The starting design is a 68-residue helical minibinder, set against a rubrerythrin diiron-binding domain-containing protein from an unclassified Candidatus Omnitrophota organism.

Target: MNILDHAMQIEKEGEQIYREFATASPSEELSTVFNWLADAELRHFELFRSMKDQQFPALEESPLLENVVNVFQKIKENKDHNSFKSNKGDVYKRALSIEEKMAAFYNEKAEESDDANKKEIFKKIALEEKRHQHIIENIINLVNNPEIWIKEGKFREILDFYPL

Starting design: MSIYFALFMLYLELAPGKPSSDVEDEFFDAMDRIAESDSEDDINEAISKIAEISGKSEDEIREMLEDA

Structure prediction before any mutation:
């Protein structure tokens, strides 16, 4: 099985993990964010499939970060903040670790590529995985300590990873 | 989380250590055999290969797979 087949399997597993998080979440807001993350992993799967066919479609910039920040803003305005507290922080830390490792893996594959088209796609997907890290990190902070998360209000810093 | 994903995470712990492309191919082949083979001998051979590449014992690998 070649590297693109492995990448496709990993992205499919990543999609499934986020779908499971969305289903298990008691919060509609967090379920929406998890489904958006799952959708992003599915798009990565499809992009790698296209690369197997020697097709290199452009990876369009997604409104994901802006949409997530809007959801986080709504959560901050929600008066029942403790409803977001849960013991799922450790489960979500596994997804954070996965995103960190995937970003590093795709950056390494970009550096190994002699094909400019493959290199560009691997770099762009690695950047998106880094954005996912920051989103998941914020969710972990929210579910572990909602009162601190609201007081610090730093979730808008996710936008620093959005190219303008 | 699948057995395949657990083994891939193990591989990623090695990747900063710069495995050669031959080692990468051997690891992924063994990973596929563990996930897909119906042969106990084939699976045991693949576990031995992963233990050799990762520097973990075969018992450690089997325990990981049980927990996945």
């Amino acid at each position: 099985m070649n590297i693109l087949d492995h990448a496709m399997q990993i992205e499919k597993e990543g999609e499934q993990i986020y779908r499971e998080f969305a289903t298990a979440s008691p919060s509609e807001e967090l379920s929406t964010v998890f489904n958006w993350l799952a959708d992003a992993e599915l798009r990565h799967f499809e992009l790698f499939r296209s690369m197997k066919d020697q097709q290199f479609p452009a990876l369009e910039e997604s409104p994901l970060l802006e949409n997530v920040v809007n959801v986080f803003q709504k959560i901050k305005e929600n008066k029942d903040h403790n409803s977001f507290k849960s013991n799922k922080g450790d489960v979500y830390k596994r997804a954070l670790s996965i995103e960190e490792k995937m970003a590093a893996f795709y950056n390494e594959k970009a550096e190994e590529s002699d094909d400019a088209n493959k290199k560009e796609i691997f770099k762009k997907i690695a950047l998106e995985e880094k954005r996912h890290q920051h989103i998941i990190e914020n969710i972990i902070n929210l579910v572990n300590n909602p009162e601190i998360w609201i007081k610090e209000g730093k979730f808008r810093e996710i936008l620093d990873f959005y190219p303008l | 989380m699948s057995i395949y994903f657990a083994l891939f995470m193990l591989y990623l712990e090695l990747a900063p250590g710069k495995p050669s492309s031959d080692v990468e191919d051997e690891f992924f082949d063994a990973m596929d055999r563990i996930a897909e083979s119906d042969s106990e001998d084939d699976i045991n051979e693949a576990i031995s290969k992963i233990a050799e590449i990762s520097g973990k014992s075969e018992d450690e690998i089997r325990e990981m797979l049980e927990d996945a």

The binder lays its first helix across the target's helices. Binder residues Y4, F5, F8, M9 and L12 cover a largely nonpolar surface that includes target I10, I17, I98 and F105. Binder S2 and Y4 hydrogen-bond to target E13 and H6, respectively, while binder E13 and E24 form salt bridges with target K101 and K109. From the second helix, F28 rests on target I3 and H6, and D32 on target M1.

All structures and outcomes here come from computation, with no affinity measured. Each variant is built on the current lead, the best design so far, and compared with it.

## Variant 1: E36H

E36, in the binder's second helix, only grazes target M1. Changing it to histidine makes no real difference to predicted complex formation, and the starting design remains the lead. The variant cannot be placed on the target with confidence, so the histidine's contacts are unknown.

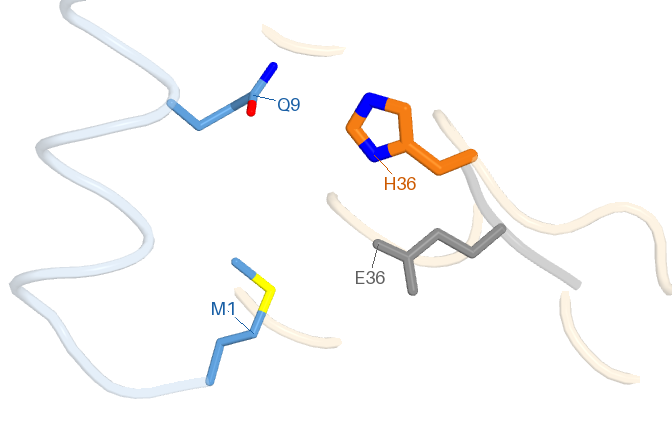
E36H near target M1 and Q9, with the old side chain in gray, the new one in orange and target residues in blue. Only one of the repeated predictions is pictured each time, with dashes for its possible hydrogen bonds; the discussion ignores those that don't recur across predictions.

## Variant 2: Y11E, E24G, M31R

Binder Y11 and M31 brush target F105 and H6, respectively, and E24 pairs with target K109. The computed outcome of changing all three is negative for binding, and no reliable pose emerges. New charges beside the interface, a lost salt bridge and a helix-weakening glycine could each contribute.

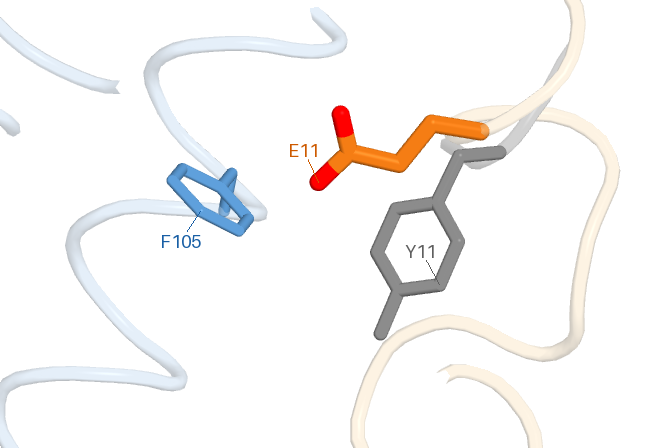
Y11E beside target F105, with the variant laid onto the earlier design's pose.

## Variant 3: Y4N

Y4, in the binder's first helix, hydrogen-bonds to target H6 and lies against H6, Q9 and I10. Relative to the current lead, Y4N is predicted to bind about the same, and it is not kept. The asparagine touches and hydrogen-bonds to target Q9, while binder K18 gains a salt bridge with target E112. These polar contacts may offset the loss of the ring.

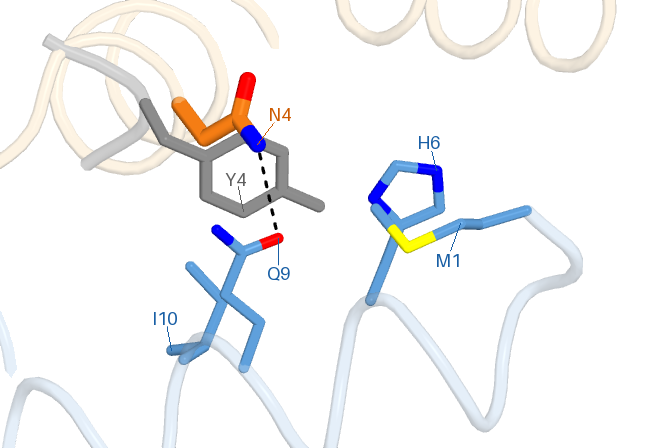
Y4N among target M1, H6, Q9 and I10.

## Variant 4: A35M, A68Q

Neither A35, in the binder's second helix, nor A68, at its C-terminus, is in steady contact with the target. With A35M and A68Q, modelled recognition is about equal to that of the current lead, which stays. The longer side chains find no lasting partner either.

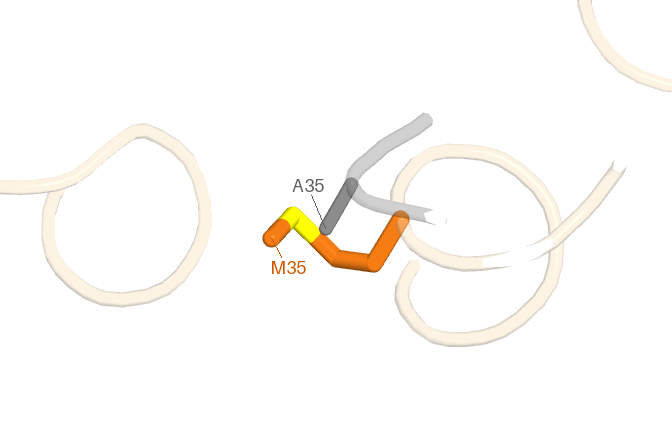
A35M, with no target residue close enough to be drawn.

## Variant 5: A15K

A15 ends the binder's first helix, just within reach of target E108. The predicted consequence of A15K for complex formation is negligible, and the lead is unchanged. The lysine also merely skims E108: placing opposite charges near each other does not guarantee a salt bridge.

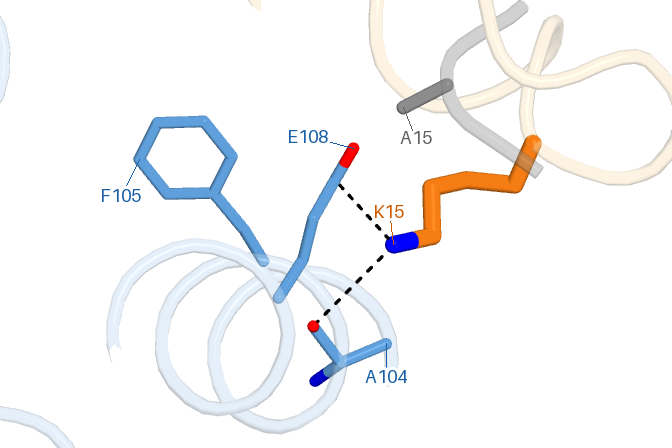
A15K near target A104, F105 and E108.

## Variant 6: S2I

S2, just ahead of the binder's first helix, hydrogen-bonds to target E13. The computed effect of S2I on binding is negative, and the pose is uncertain. Isoleucine has no hydroxyl to offer the carboxylate, which may explain the loss. Serine is also better suited to capping the start of a helix.

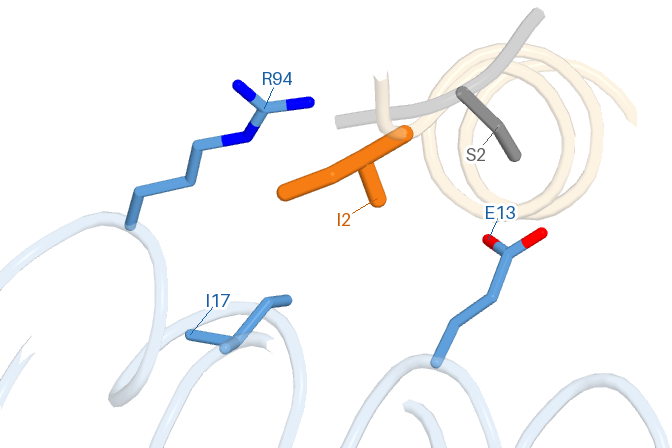
S2I near target E13, I17 and R94.

## Variant 7: P16F

P16, in the loop after the binder's first helix, makes no steady target contact. Relative to the current lead, P16F is predicted to bind far better, and it becomes the new lead.

The phenylalanine packs against target A104, F105 and E108. Elsewhere, binder M9 reaches target I10 and binder D32 hydrogen-bonds to target H6, although the salt bridge from binder E24 to target K109 disappears. The likely source of the gain is the ring, which extends the nonpolar interface over surface that proline left uncovered.

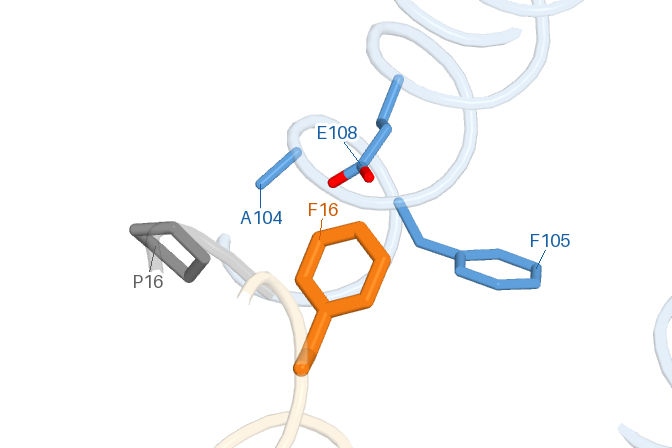
P16F beside target A104, F105 and E108, with the old binder laid onto the new pose.

## Variant 8: M1Y, F5L, D32F

Binder M1 grazes target E13, and F5 packs against target I10, E13, I17 and I98. Binder D32 lies against target M1 and hydrogen-bonds to its backbone and to target H6. With all three changed, predicted recognition is far poorer than in the current lead.

The pose shifts. Y1 gains packing with target I17, R94 and I98, but L5 only skims the surface that F5 covered, F32 touches target M1 without the hydrogen bonds, and binder M9 leaves target I10. New packing at the edge apparently cannot repay these losses, though no single change can be blamed.

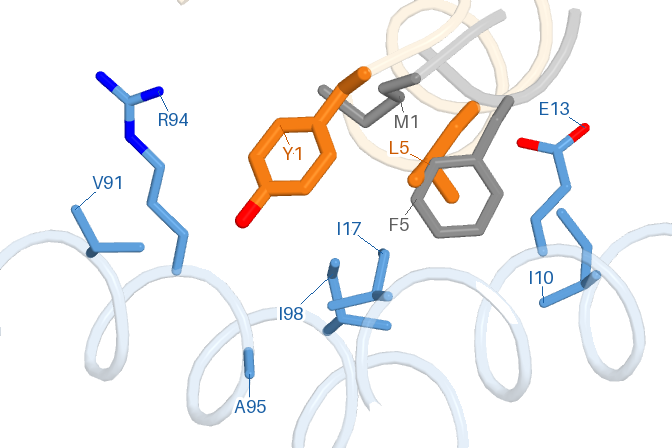
F5L and M1Y near target I10, E13, I17, R94 and I98.

## Variant 9: L10A, A68Q

L10, in the binder's first helix, and the terminal A68 both lack steady target contacts. The predicted consequence of L10A with A68Q is a gain in complex formation, and both are carried forward. A10 stays clear of the target, and Q68 just reaches target R94. So faint a contact explains little, and the credit cannot be divided between the changes.

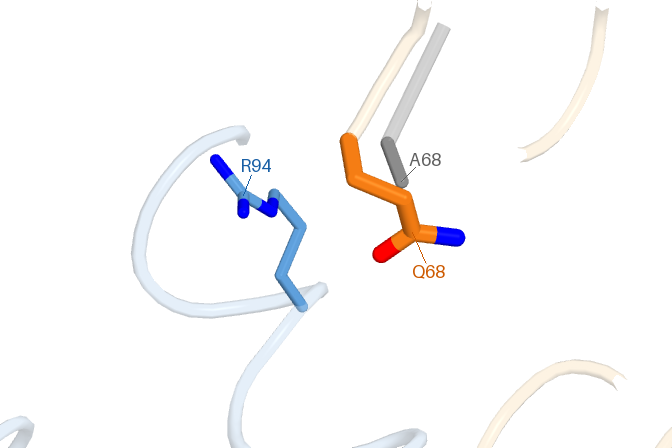
A68Q near target R94.

## Variant 10: M9L, L12E, M31H

Binder M9 rests on target I10 and I98, L12 on target K101 and F105, and M31 lightly on target H6. Against the current lead, the computed outcome is strongly negative for binding, with no dependable pose. L12E is a plausible culprit, since it brings a charge to the face of F105, but it is not tested alone.

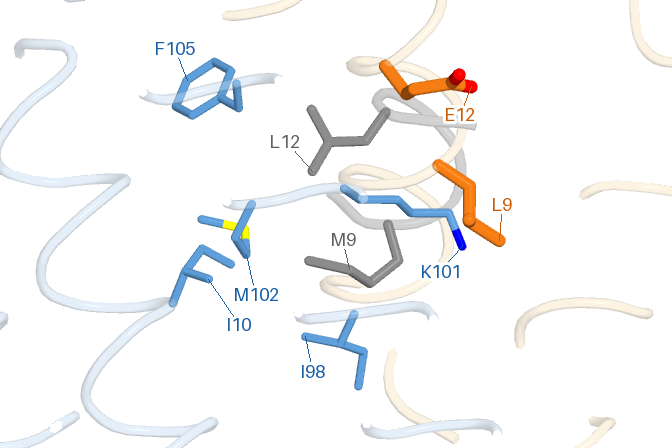
L12E and M9L near target I10, I98, K101 and F105, with the variant laid onto the earlier design's pose.

## Variant 11: F8Y, M9I

In the middle of the binder's first helix, F8 contacts target I10 and F105, and M9 contacts target I10 and I98. Relative to the current lead, F8Y with M9I is expected to bind far worse, and its placement is uncertain. The changes look conservative, but a closely fitted nonpolar site may have no room for an added hydroxyl or a side chain that branches near the backbone.

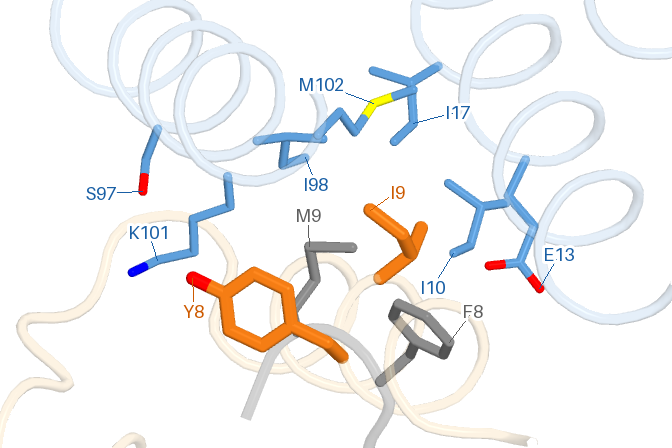
F8Y and M9I near target I10, I98, K101 and M102.

## Variant 12: S2A, Y4L, F5H

Binder S2 hydrogen-bonds to target E13 through both side chain and backbone. Y4 engages target H6, Q9 and I10, and F5 covers target I10, E13, I17 and I98. In this variant, modelled recognition is far poorer than in the current lead, and no convincing pose is found. Removing two hydroxyls and putting a polar ring among isoleucines probably undermines this end of the interface.

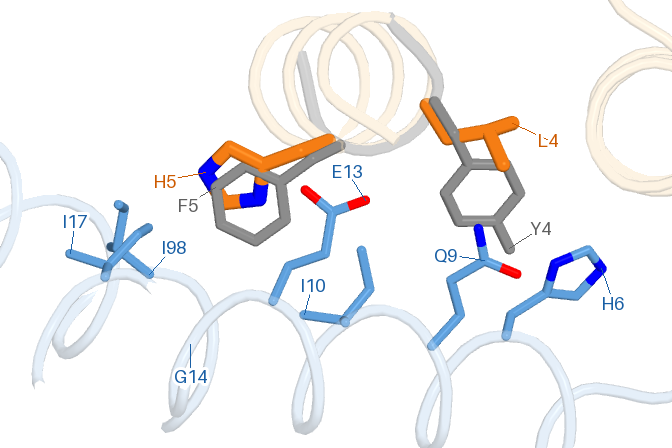
F5H and Y4L near target H6, Q9, I10, E13, I17 and I98, with the variant laid onto the earlier design's pose.

## Variant 13: A35M

In the current lead, binder A35 lightly touches target M1. For complex formation, the predicted consequence of A35M is a gain, and it joins the lead.

The methionine packs against target D5 and H6, while binder F28 loses target I3. In variant 4, alongside A68Q, the same change found no partner and brought no predicted benefit. The intervening changes may have settled the second helix where a long, flexible side chain can reach the target.

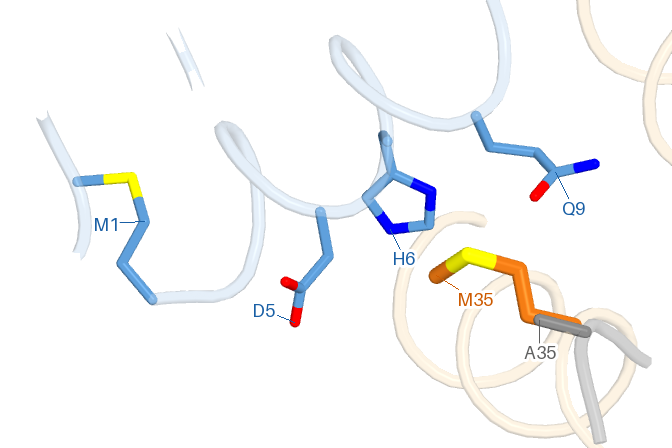
A35M near target M1, D5, H6 and Q9.

## Variant 14: E13D, D29E, N44S

Binder E13 lies against target K101 and forms a salt bridge with it. D29 and N44, in the binder's second and third helices, have no steady target contact. The computed outcome is positive for binding, and all three changes are kept.

D13 preserves both interactions with K101, E29 and S44 remain off the interface, and binder F28 regains target I3. The shorter acid may adjust the fit, but the gain belongs to the set.

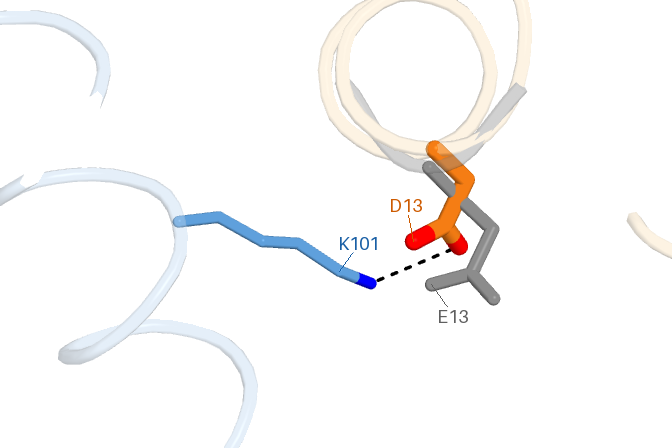
E13D beside target K101.

## Variant 15: P19A, D42S

P19 sits in the binder's loop after the first helix and D42 in its third helix, neither steadily touching the target. Relative to the current lead, P19A with D42S is predicted to bind worse. The new residues make no steady contacts either, so the interface offers no explanation. Losing proline might loosen the loop that carries F16.

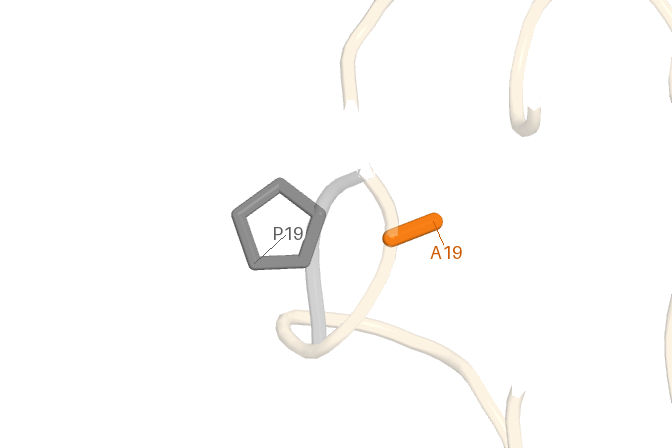
P19A, with no target residue near enough to be shown.

## Variant 16: G17S, D42S, D67L

Binder G17, next to F16, grazes target E108, whereas D42 and the fourth helix's D67 have no steady partner on the target. With these three changes, predicted recognition is far poorer than in the current lead. None of the replacements holds a target contact. Glycine may permit a loop shape that serine resists, but D42S also appeared in the previous variant, and the cause is unresolved.

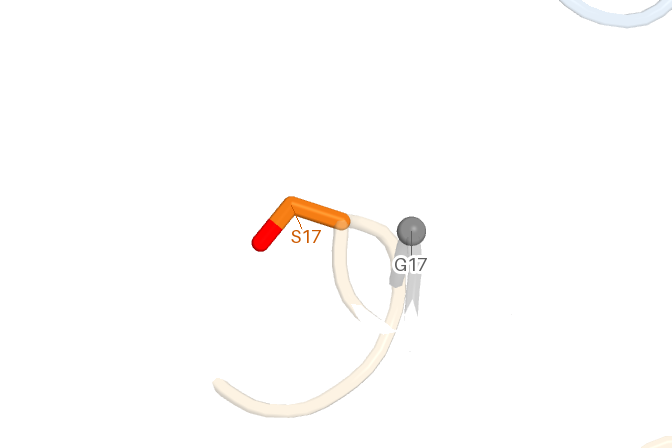
G17S, with no target residue within drawing range.

## Variant 17: F8L, L12N, D32Q

Binder F8 packs against target H6, I10 and F105, L12 packs against target K101 and F105, and D32 hydrogen-bonds to target H6. The predicted consequence for complex formation is a large loss, and the pose cannot be trusted. Shrinking F8 while making position 12 polar probably strips cover from F105, and D32Q may disturb the bond to H6.

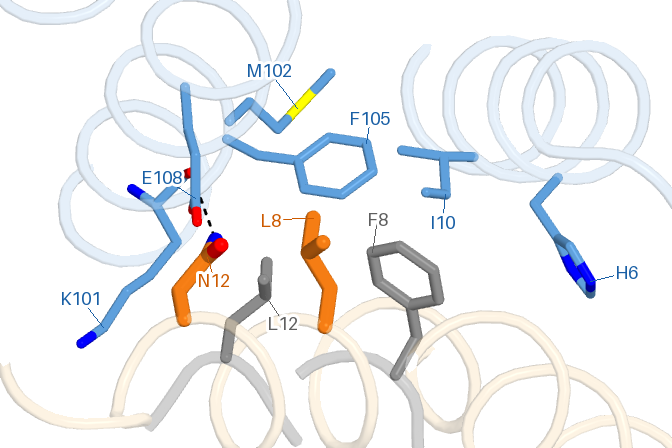
F8L and L12N near target H6, I10, K101 and F105.

## Variant 18: E66A, D67L

E66 and D67, in the binder's fourth helix, make no steady contact with the target. The computed outcome of replacing both acids is strongly negative for binding, and no reliable pose results. Direct contacts do not account for this. D67L is shared with variant 16, which suggests an effect on the binder's fold or charge, though it is never isolated.

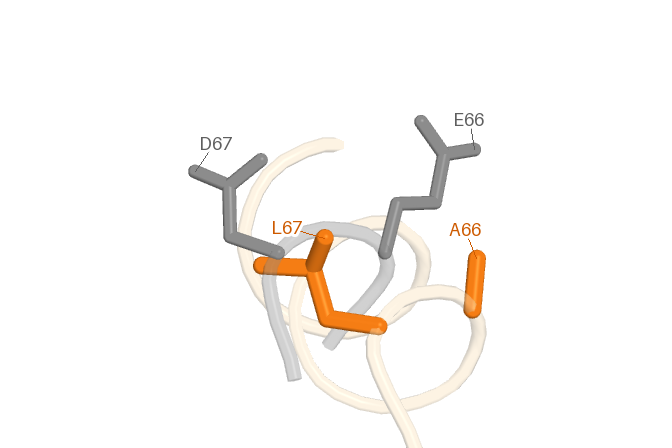
D67L and E66A, with the variant laid onto the earlier design's pose and no target residue close enough to be drawn.

## Variant 19: S39T

S39, in the loop between the binder's second and third helices, has no steady target contact. Relative to the current lead, S39T is expected to bind worse, and it is set aside. Threonine makes no steady contact either, leaving the loss unexplained by the interface.

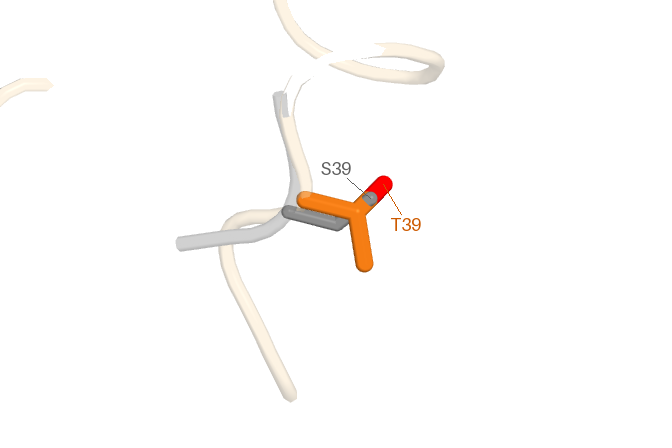
S39T, with no target residue close enough to appear.

## What the target asks of a binder

The best design is variant 14, which carries L10A, E13D, P16F, D29E, A35M, N44S and A68Q. Its interface is modelled with confidence, and it is predicted to bind far better than the starting design.

Final design: MSIYFALFMAYLDLAFGKPSSDVEDEFFEAMDRIMESDSEDDISEAISKIAEISGKSEDEIREMLEDQ

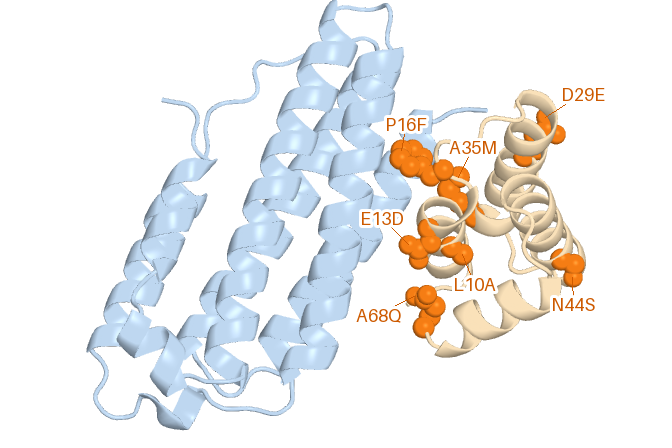
The whole final complex, with the target in pale blue, the binder in pale orange and side chains that differ from the start as orange spheres.

The predictions favor a continuous nonpolar strip over target I10, I17, I98 and F105. The binder supplies it with phenylalanines at 5 and 8, methionine at 9 and leucine at 12. The largest computed gain comes from extending it with phenylalanine at 16, against target A104, F105 and E108. On the second helix, F28 covers target M1, I3 and H6, and methionine at 35, helpful in the later background, finally settles against target H6 and Q9.

Around this strip, the favored polar groups have specific partners: serine at binder position 2 for target E13, an acid at 13 for target K101, and aspartate at 32 for target H6. The backbone of binder Q68 also hydrogen-bonds to target R94. Position 4 is more forgiving, with tyrosine and asparagine faring about equally.

The predictions argue against replacing S2 with a nonpolar residue, and against smaller, more polar or differently branched side chains in the central strip, although those were tried only in combination. They also advise care with the binder's loop residues G17, P19 and S39 and its acids D42, E66 and D67, where variants lose predicted binding despite little or no direct contact with the target.